Engineer: A tryptophan on a helix, one of several at this site, marks the surface where a 72-residue minibinder meets its target, a bacterial transcription activator effector binding protein.

The target sequence is: MSELALHIERLPRMHVATVRAVSATPEKDAWQKLRAWAEPRGLLRQPKLHPVFGFNNPGPAPGHSAYGYEFWIRVDPHSHPAGDVELKEFPGGLYAVTTCRLVSDPAGPLGEVWRRLWDQVQAGPYRWRRTHELEHPHDPLATDAVMVLDLYLPIEPCETPPEPPPSDPQGDPDAA

The starting binder is: MFELFSRFKKYTLRLENKKDIIKELSKVLIPEDFEPWVEGLTKAKDKGEPSISFEFPANSADKKEDILEKYQ

Predicted structure:
């Protein structure tokens, strides 16, 4: 199986407007909230200036008929959100990033691409950072049939990378 | 829109393995996702159910699917 094309990106500190839904269909419900607030403000037509990120919060679990999804959209710090929309500061951080078509990606379904991204990160000099993984639509107004996402897996450098066992011939047997 | 994010799979977990399932999930889930799993599995076991069945969208990196398949 070929490796994913991935790159390492540091997301900057940014101010985000946030919406969240908890329901049987939280992605759709949260999107409805974000669109209602952001579309009249023209934000969704400028996706490079106002990127959108989405993530489960919380993810689904047995015994719960509902789960959560949260969207962020980057805004100017002087924005005045109202109602269900909250302003937060996102500290940014280091991410492993790959691009995935929502439908018919050559690397497979979205979940398989996420799991392959995780595997590739584990094989390198980074480890998973225990926070939300993010889905970034290139065009948040695209239909699902043509939706393209950047998948952001939070990472940090290994503090103590695995050390190979010392070779007997380390090149200096007199290391005295 | 955003309706095709995941494919659903059905799982049935045997609750005799609850402690082991919870231990393995704690290694791959962030706290916000983990706490509902603990709550749901514990509630079902406390009711005396031998297993719990559910549908699960497989749309995340966290490898919980490997754990779910192991304990079916």
């Amino acid at each position: 199986m070929s490796e994913l094309a991935l790159h390492i990106e540091r997301l900057p500190r940014m101010h985000v407007a946030t919406v969240r839904a908890v329901s049987a269909t939280p992605e759709k419900d949260a999107w409805q909230k974000l669109r209602a607030w952001a579309e009249p403000r023209g934000l969704l037509r400028q996706p490079k200036l106002h990127p959108v990120f989405g993530f489960n919060n919380p993810g689904p679990a047995p015994g719960h008929s509902a789960y959560g999804y949260e969207f962020w959209i980057r805004v100017d710090p002087h924005s005045h959100p109202a109602g269900d929309v909250e302003l937060k500061e996102f500290p940014g951080g280091l991410y492993a990033v790959t691009t995935c078509r929502l439908v018919s990606d050559p690397a497979g379904p979205l979940g398989e691409v996420w799991r392959r991204l995780w595997d590739q990160v584990q094989a390198g000099p980074y480890r998973w950072r225990r926070t939300h993984e993010l889905e970034h639509p290139h065009d948040p107004l695209a239909t699902d049939a043509v939706m393209v996402l950047d998948l952001y897996l939070p990472i940090e450098p290994c503090e103590t990378p695995p050390e190979p066992p010392p070779s007997d011939p380390q090149g200096d047997p007199d290391a005295a | 829109m955003f309706e095709l994010f995941s494919r659903f799979k059905k799982y049935t977990l045997r609750l005799e393995n609850k402690k082991d399932i919870i231990k393995e999930l704690s290694k791959v889930l962030i706290p916000e996702d983990f706490e509902p799993w603990v709550e749901g599995l514990t509630k079902a076991k406390d009711k005396g159910e031998p297993s719990i069945s559910f549908e699960f969208p497989a749309n995340s990196a966290d490898k919980k699917e490997d754990i779910l398949e192991k304990y079916q």

How do the two fit together?

Analyst: The structures and every change in binding are predictions, not measurements. The binder's opening loop lies against target Trp31, Tyr69, Phe71 and Asp144. Its second helix and second strand gather around the target loop from Pro58 to His64. The loop after its first helix runs past target Arg130, and its third helix faces target Trp114, Arg115 and Trp118. This design is the baseline until a variant outranks it.

Engineer: Judge the I30H variant: does predicted binding to the target drop?

Analyst: Yes, it drops, so the edit is set aside. Binder Ile30, in the loop after the first helix, rests against target Trp128, Arg130, Thr131 and His132. Histidine hydrogen-bonds to the target's Thr131 backbone and Glu133, but lets go of Arg130 and His132, while binder Ala61 loses its hold on the target. The new polar bonds probably cannot repay the lost packing.

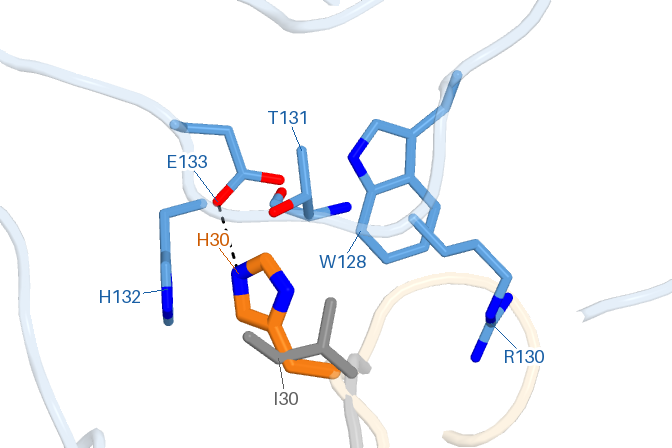
I30H is shown with the old side chain in gray, the new one in orange, and target Trp128, Arg130, Thr131, His132 and Glu133 in blue. The close-ups each come from a single predicted structure, whose polar contacts are dashed; the description keeps to bonds found in a majority of the models.

Engineer: Is L41P expected to increase the affinity of the binder for the target?

Analyst: No; a large decrease is expected, and leucine stays. Binder Leu41 leans on target Pro62 from the second helix. The variant cannot be placed reliably, so its contacts are unknown. Proline lacks the backbone hydrogen that a helix needs for its hydrogen bonds, and may distort this one.

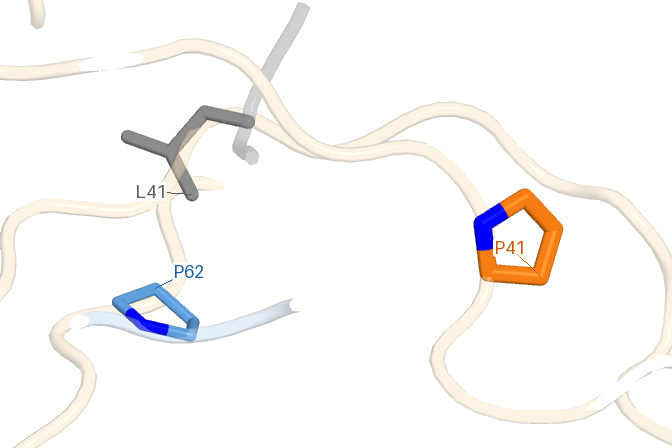
L41P is laid onto the earlier design's pose beside target Pro62.

Engineer: Assume F54L is introduced. Is binding to the target predicted to drop?

Analyst: No, it's predicted to stay about level, and the baseline stands. From the binder's second strand, either side chain reaches target Pro62. A smaller hydrophobic group seems to serve as well as the ring.

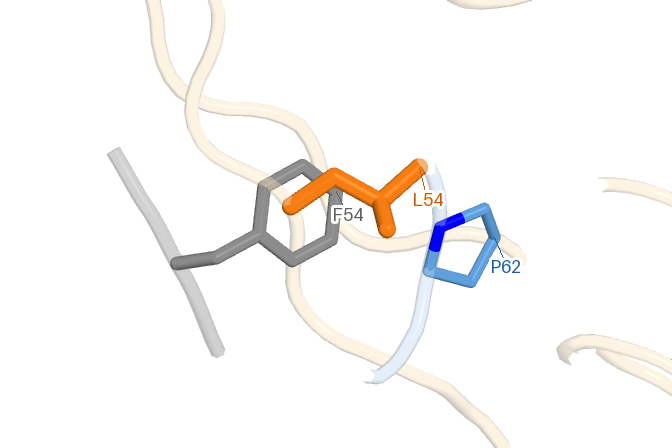
F54L appears next to target Pro62.

Engineer: Judge E39K: does modelled binding drop?

Analyst: No, it holds roughly steady, and the edit is not kept. Glu39, on the binder's second helix, touches target His64, whereas lysine finds no lasting partner. Since even a charge reversal is tolerated, that contact probably contributes little.

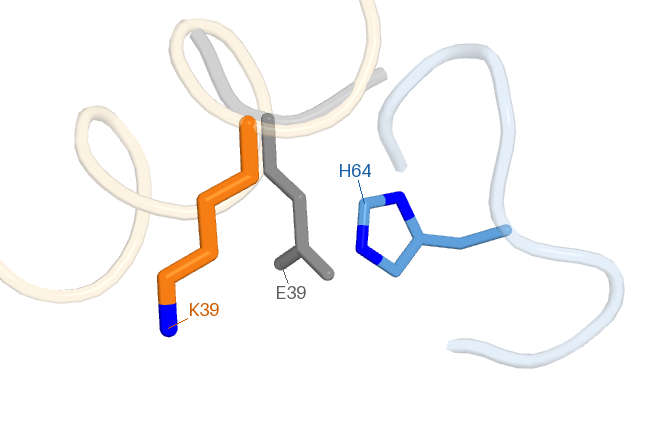
E39K is shown with target His64.

Engineer: Is K63T expected to increase affinity?

Analyst: No; a steep decrease is expected, so lysine remains. Lys63, on the binder's third helix, lies along target Arg115 and Trp118 and forms a salt bridge with Asp119. The variant has no trustworthy arrangement on the target. Short, uncharged threonine presumably supplies neither the reach nor the charge pairing, and it suits a helix less well.

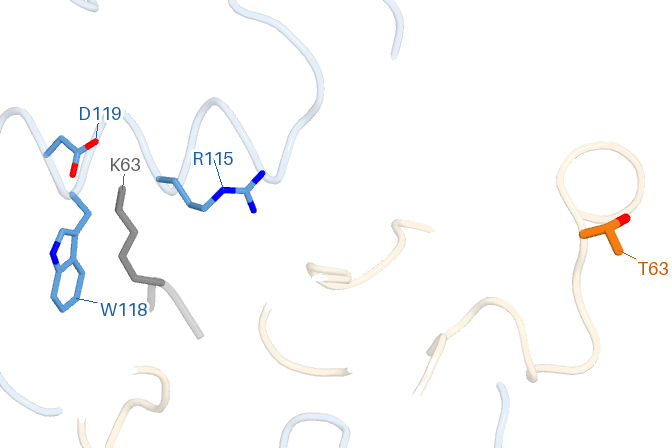
K63T is laid onto the earlier design's pose with target Arg115, Trp118 and Asp119.

Engineer: Assume P36L is introduced. Is binding predicted to drop?

Analyst: No, it's predicted to rise, and this variant becomes the baseline. On the binder's second helix, leucine meets target Pro58 and His64, just as proline does. Elsewhere, binder Val28, Pro57 and Ser60 pick up target Trp118, Tyr67 and Pro60 respectively, while binder Ile30 and Ala61 give up some packing. Leucine may steady the helix and let the whole binder settle better.

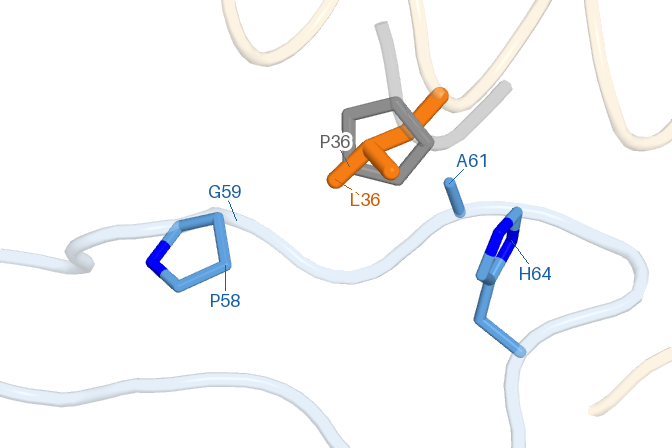
P36L appears among target Pro58, Gly59, Ala61 and His64.

Engineer: Judge L29T, added on top of P36L: does predicted binding drop?

Analyst: Yes, it drops sharply, and the edit is discarded. Binder Leu29, in the loop after the first helix, hydrogen-bonds to target Arg130 through its backbone. Threonine could in principle do the same, and the variant has no dependable placement, so the contacts don't explain the loss. Leucine may help hold the loop in shape.

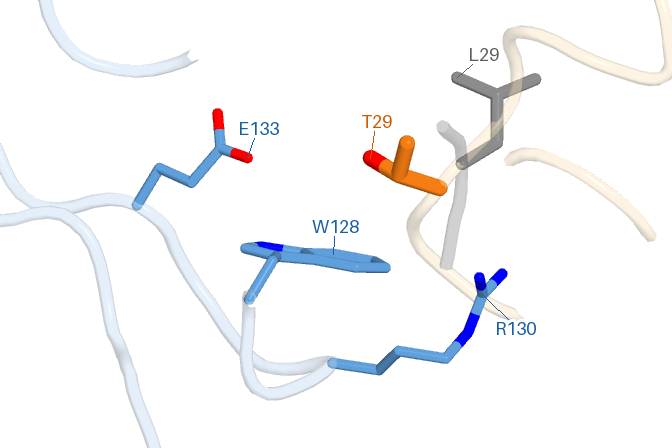
L29T is shown near target Trp128, Arg130 and Glu133.

Engineer: Is E32D expected to raise affinity for the target?

Analyst: No; little change is expected, and the baseline is unchanged. Glu32, on the binder's second helix, only grazes target Asn57, and the shorter aspartate makes no persistent contact. There is apparently little to lose here.

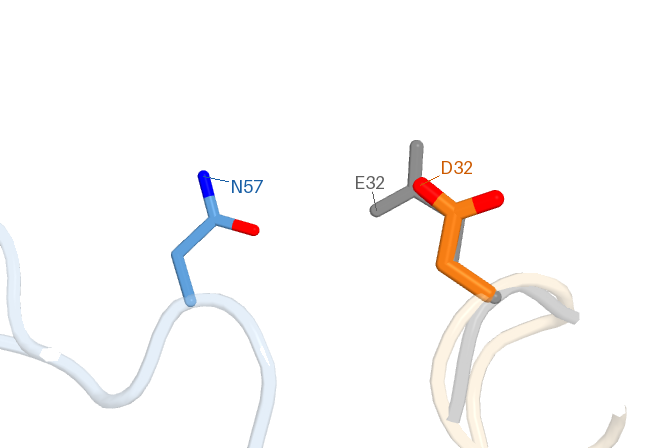
E32D appears beside target Asn57.

Engineer: Suppose the next round introduces S26D. Is binding predicted to drop?

Analyst: No, it's predicted to stay about level, so serine is retained. This position on the binder's first helix keeps its backbone hydrogen bond to target Arg130, and aspartate adds a salt bridge to the same arginine. The cost of drawing both charges away from water may cancel their attraction.

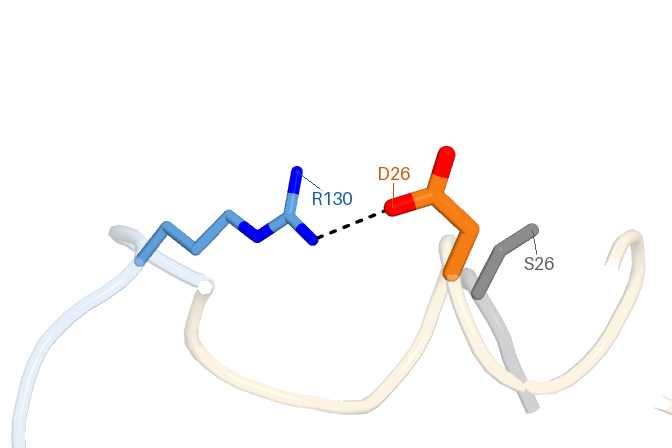
S26D is shown with target Arg130.

Engineer: Judge the E3I variant: does computed binding fall?

Analyst: No, it holds about steady, and the edit is not carried forward. Glu3, in the binder's opening loop, makes a backbone hydrogen bond to target Asp144. Isoleucine instead nestles against target Glu27, Tyr69 and Phe71. This looks like an even trade of a hydrogen bond for packing.

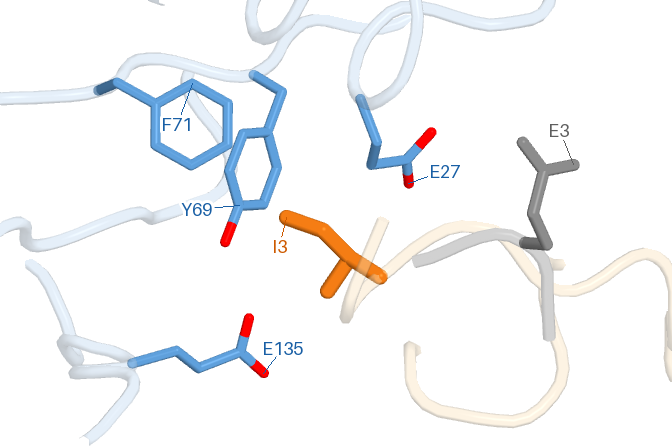
E3I is shown near target Glu27, Tyr69, Phe71 and Glu135, with the old binder laid onto the new pose.

Engineer: Is D62E expected to increase affinity?

Analyst: No; no real change is expected, and the baseline stands. Asp62, on the binder's third helix, touches target Gly111 and Trp114 and sits near the negative charge of target Glu133. Glutamate keeps the Trp114 contact but not Gly111, and binder Asp66 loses its salt bridge to target Arg115. Swapping one acid for another probably leaves the repulsion unresolved.

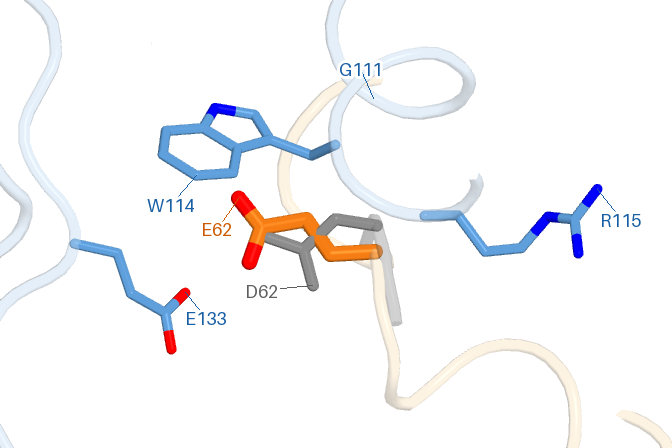
D62E appears among target Gly111, Trp114, Arg115 and Glu133.

Engineer: Assume F56I is introduced. Is binding predicted to weaken?

Analyst: No, it's predicted to stay much the same, and phenylalanine remains. Phe56, on the binder's second strand, spans target Pro60, Ala61 and Pro62, while isoleucine reaches only Pro60. Binder Ser60 gains a hydrogen bond to target Asn56, which might offset the smaller footprint.

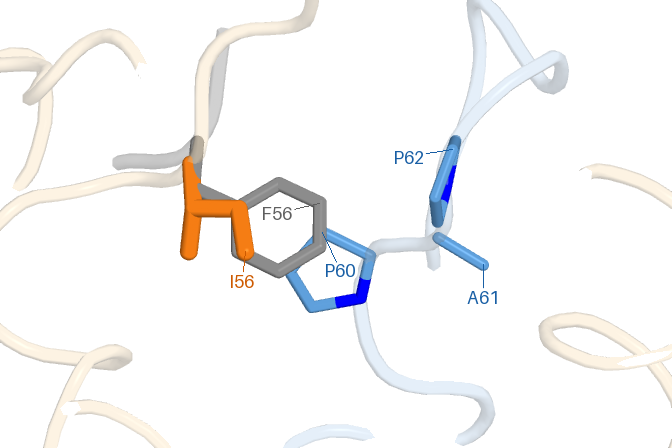
F56I is shown against target Pro60, Ala61 and Pro62.

Engineer: Judge E3K: does predicted binding drop?

Analyst: No, it holds roughly steady, leaving the baseline as it is. With lysine, this binder loop position loses its backbone bond to target Asp144 and rests on target Glu27. Acidic, hydrophobic and basic residues all rank alike here, which suggests an adaptable position.

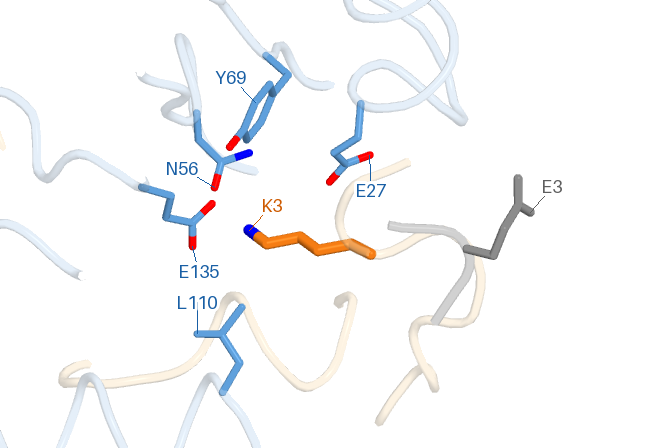
E3K is shown near target Glu27, Tyr69 and Glu135, with the old binder laid onto the new pose.

Engineer: Is L4F expected to strengthen binding?

Analyst: No; about the same affinity is expected, so leucine stays. Leu4, in the binder's opening loop, touches target Leu102 and Asp144 and bonds to the latter through its backbone. Phenylalanine keeps Leu102 but exchanges Asp144 for target Glu27, and binder Ser60 slips off target Pro60. The extra bulk seems only to redistribute contacts.

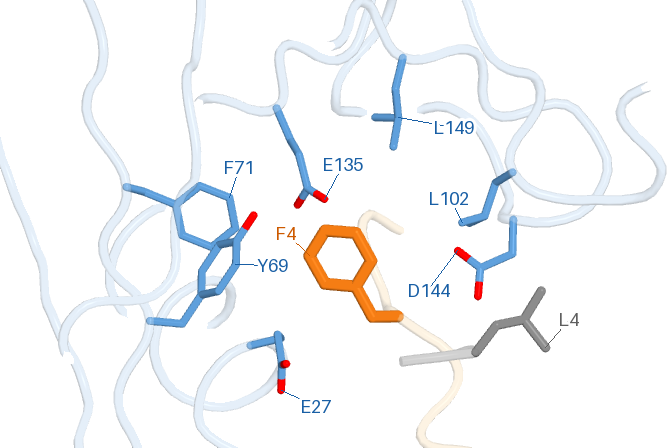
L4F appears with target residues including Glu27, Leu102 and Asp144.

Engineer: Assume D62F is introduced. Is binding predicted to drop?

Analyst: No, it's predicted to rise, and the edit joins P36L in the baseline. Binder Asp62 touches target Gly111 and Trp114 while holding a like charge near Glu133. Phenylalanine removes that charge and fits against target Trp114, Arg115, Trp118, Glu133 and Leu153. Binder Asn59 also gains a hydrogen bond to target Glu135, and binder Phe5 and Lys63 reach target Leu149 and Trp128 respectively.

Since glutamate brings no gain here, added length alone seems insufficient. Relief of repulsion and a ring among the tryptophans are both plausible causes, and no variant separates them.

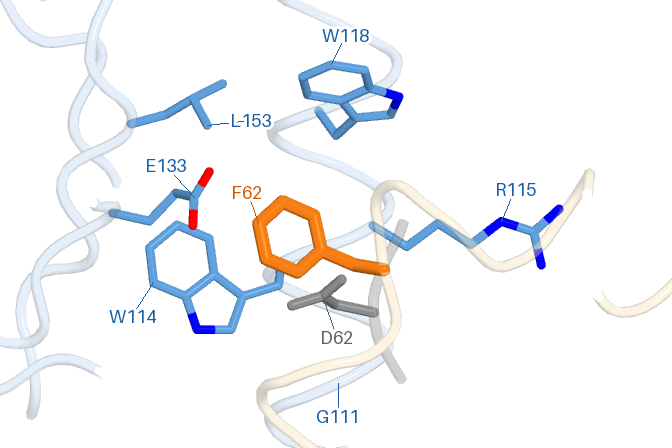
D62F is shown among target Gly111, Trp114, Arg115, Trp118, Glu133 and Leu153.

Engineer: Judge F8K against that baseline: does modelled binding drop?

Analyst: No, it holds about steady, and the edit is left out. Phe8, on the binder's first strand, merely brushes target Tyr67, and lysine skims both Tyr67 and Ala24. The position is probably too peripheral for this change to matter.

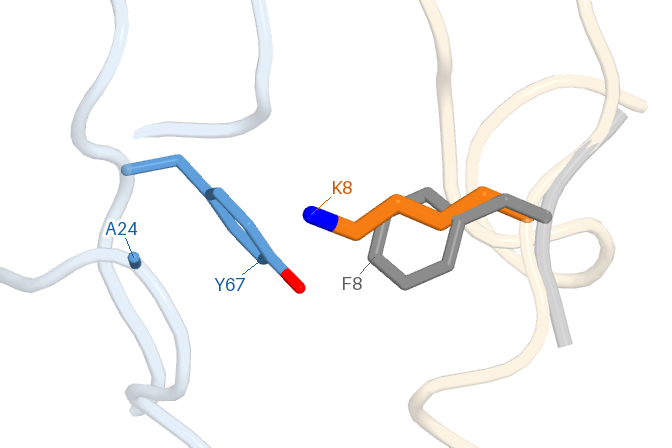
F8K appears near target Ala24 and Tyr67.

Engineer: With binder Phe62 in place, is F56I expected to increase affinity?

Analyst: No; again little change is expected, and it is not adopted. Isoleucine on the binder's strand keeps target Pro60 and gives up Ala61 and Pro62. This time binder Glu65 gains a salt bridge to target Arg115. Matching outcomes on two baselines suggest that the ring's wider coverage is dispensable.

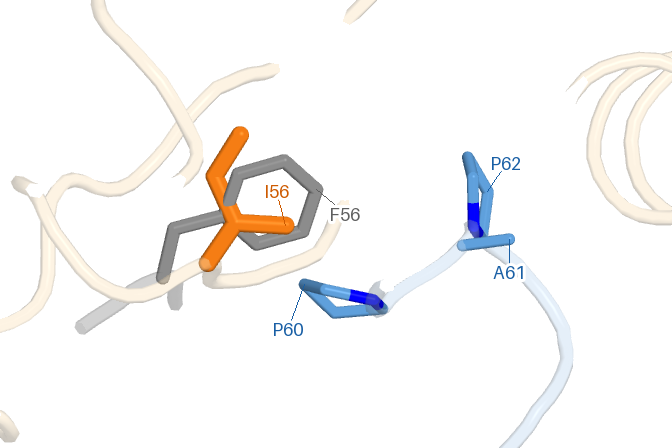
F56I appears beside target Pro60, Ala61 and Pro62.

Engineer: Assume E65A is introduced. Is binding predicted to drop?

Analyst: No, it's predicted to stay about level, and glutamate is retained. On the binder's third helix, alanine still touches target Arg115, although binder Met1 and Phe5 shed some packing. The acidic group does not appear to be needed.

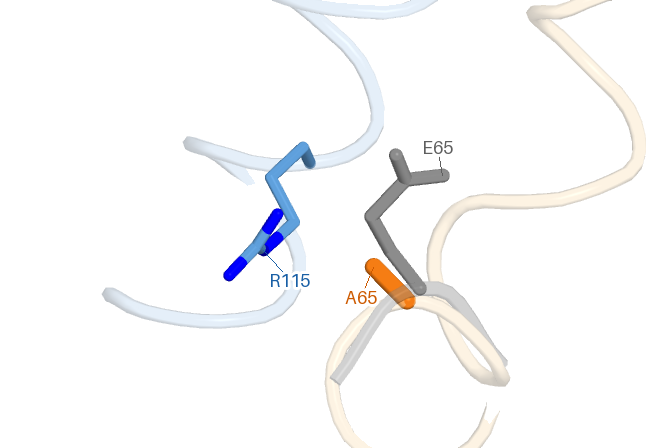
E65A is shown with target Arg115.

Engineer: Which design ranks best overall?

Analyst: The P36L/D62F variant, which has a confidently modelled interface and is predicted to bind far better than the start.

Its sequence is: MFELFSRFKKYTLRLENKKDIIKELSKVLIPEDFELWVEGLTKAKDKGEPSISFEFPANSAFKKEDILEKYQ

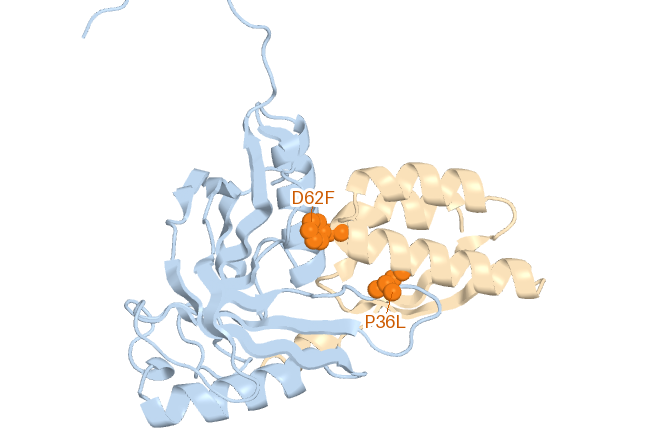
The whole complex shows the target in pale blue and the binder in pale orange, with the P36L/D62F side chains as orange spheres.

Engineer: What does this target want from a binder?

Analyst: The predictions favor hydrophobic packing at several patches. Facing the target helix that bears Trp114 and Trp118, they prefer phenylalanine to an acid at binder position 62, with a long, positive lysine at 63. Against the target's proline-rich loop, they favor helix-friendly leucines at binder positions 36 and 41, while 54 and 56 each accept a smaller hydrophobic residue. Near target Trp128 and Arg130, they favor keeping binder Leu29 and Ile30.

The binder's opening loop adds packing and backbone bonds, yet positions 3 and 4 tolerate the edits tried, as do 8, 26, 32, 39 and 65. The choices to avoid are proline at 36 or 41, threonine at 29 or 63, histidine at 30, and an acid at 62 beside target Glu133. An extra hydrogen bond or salt bridge does not by itself promise stronger predicted binding.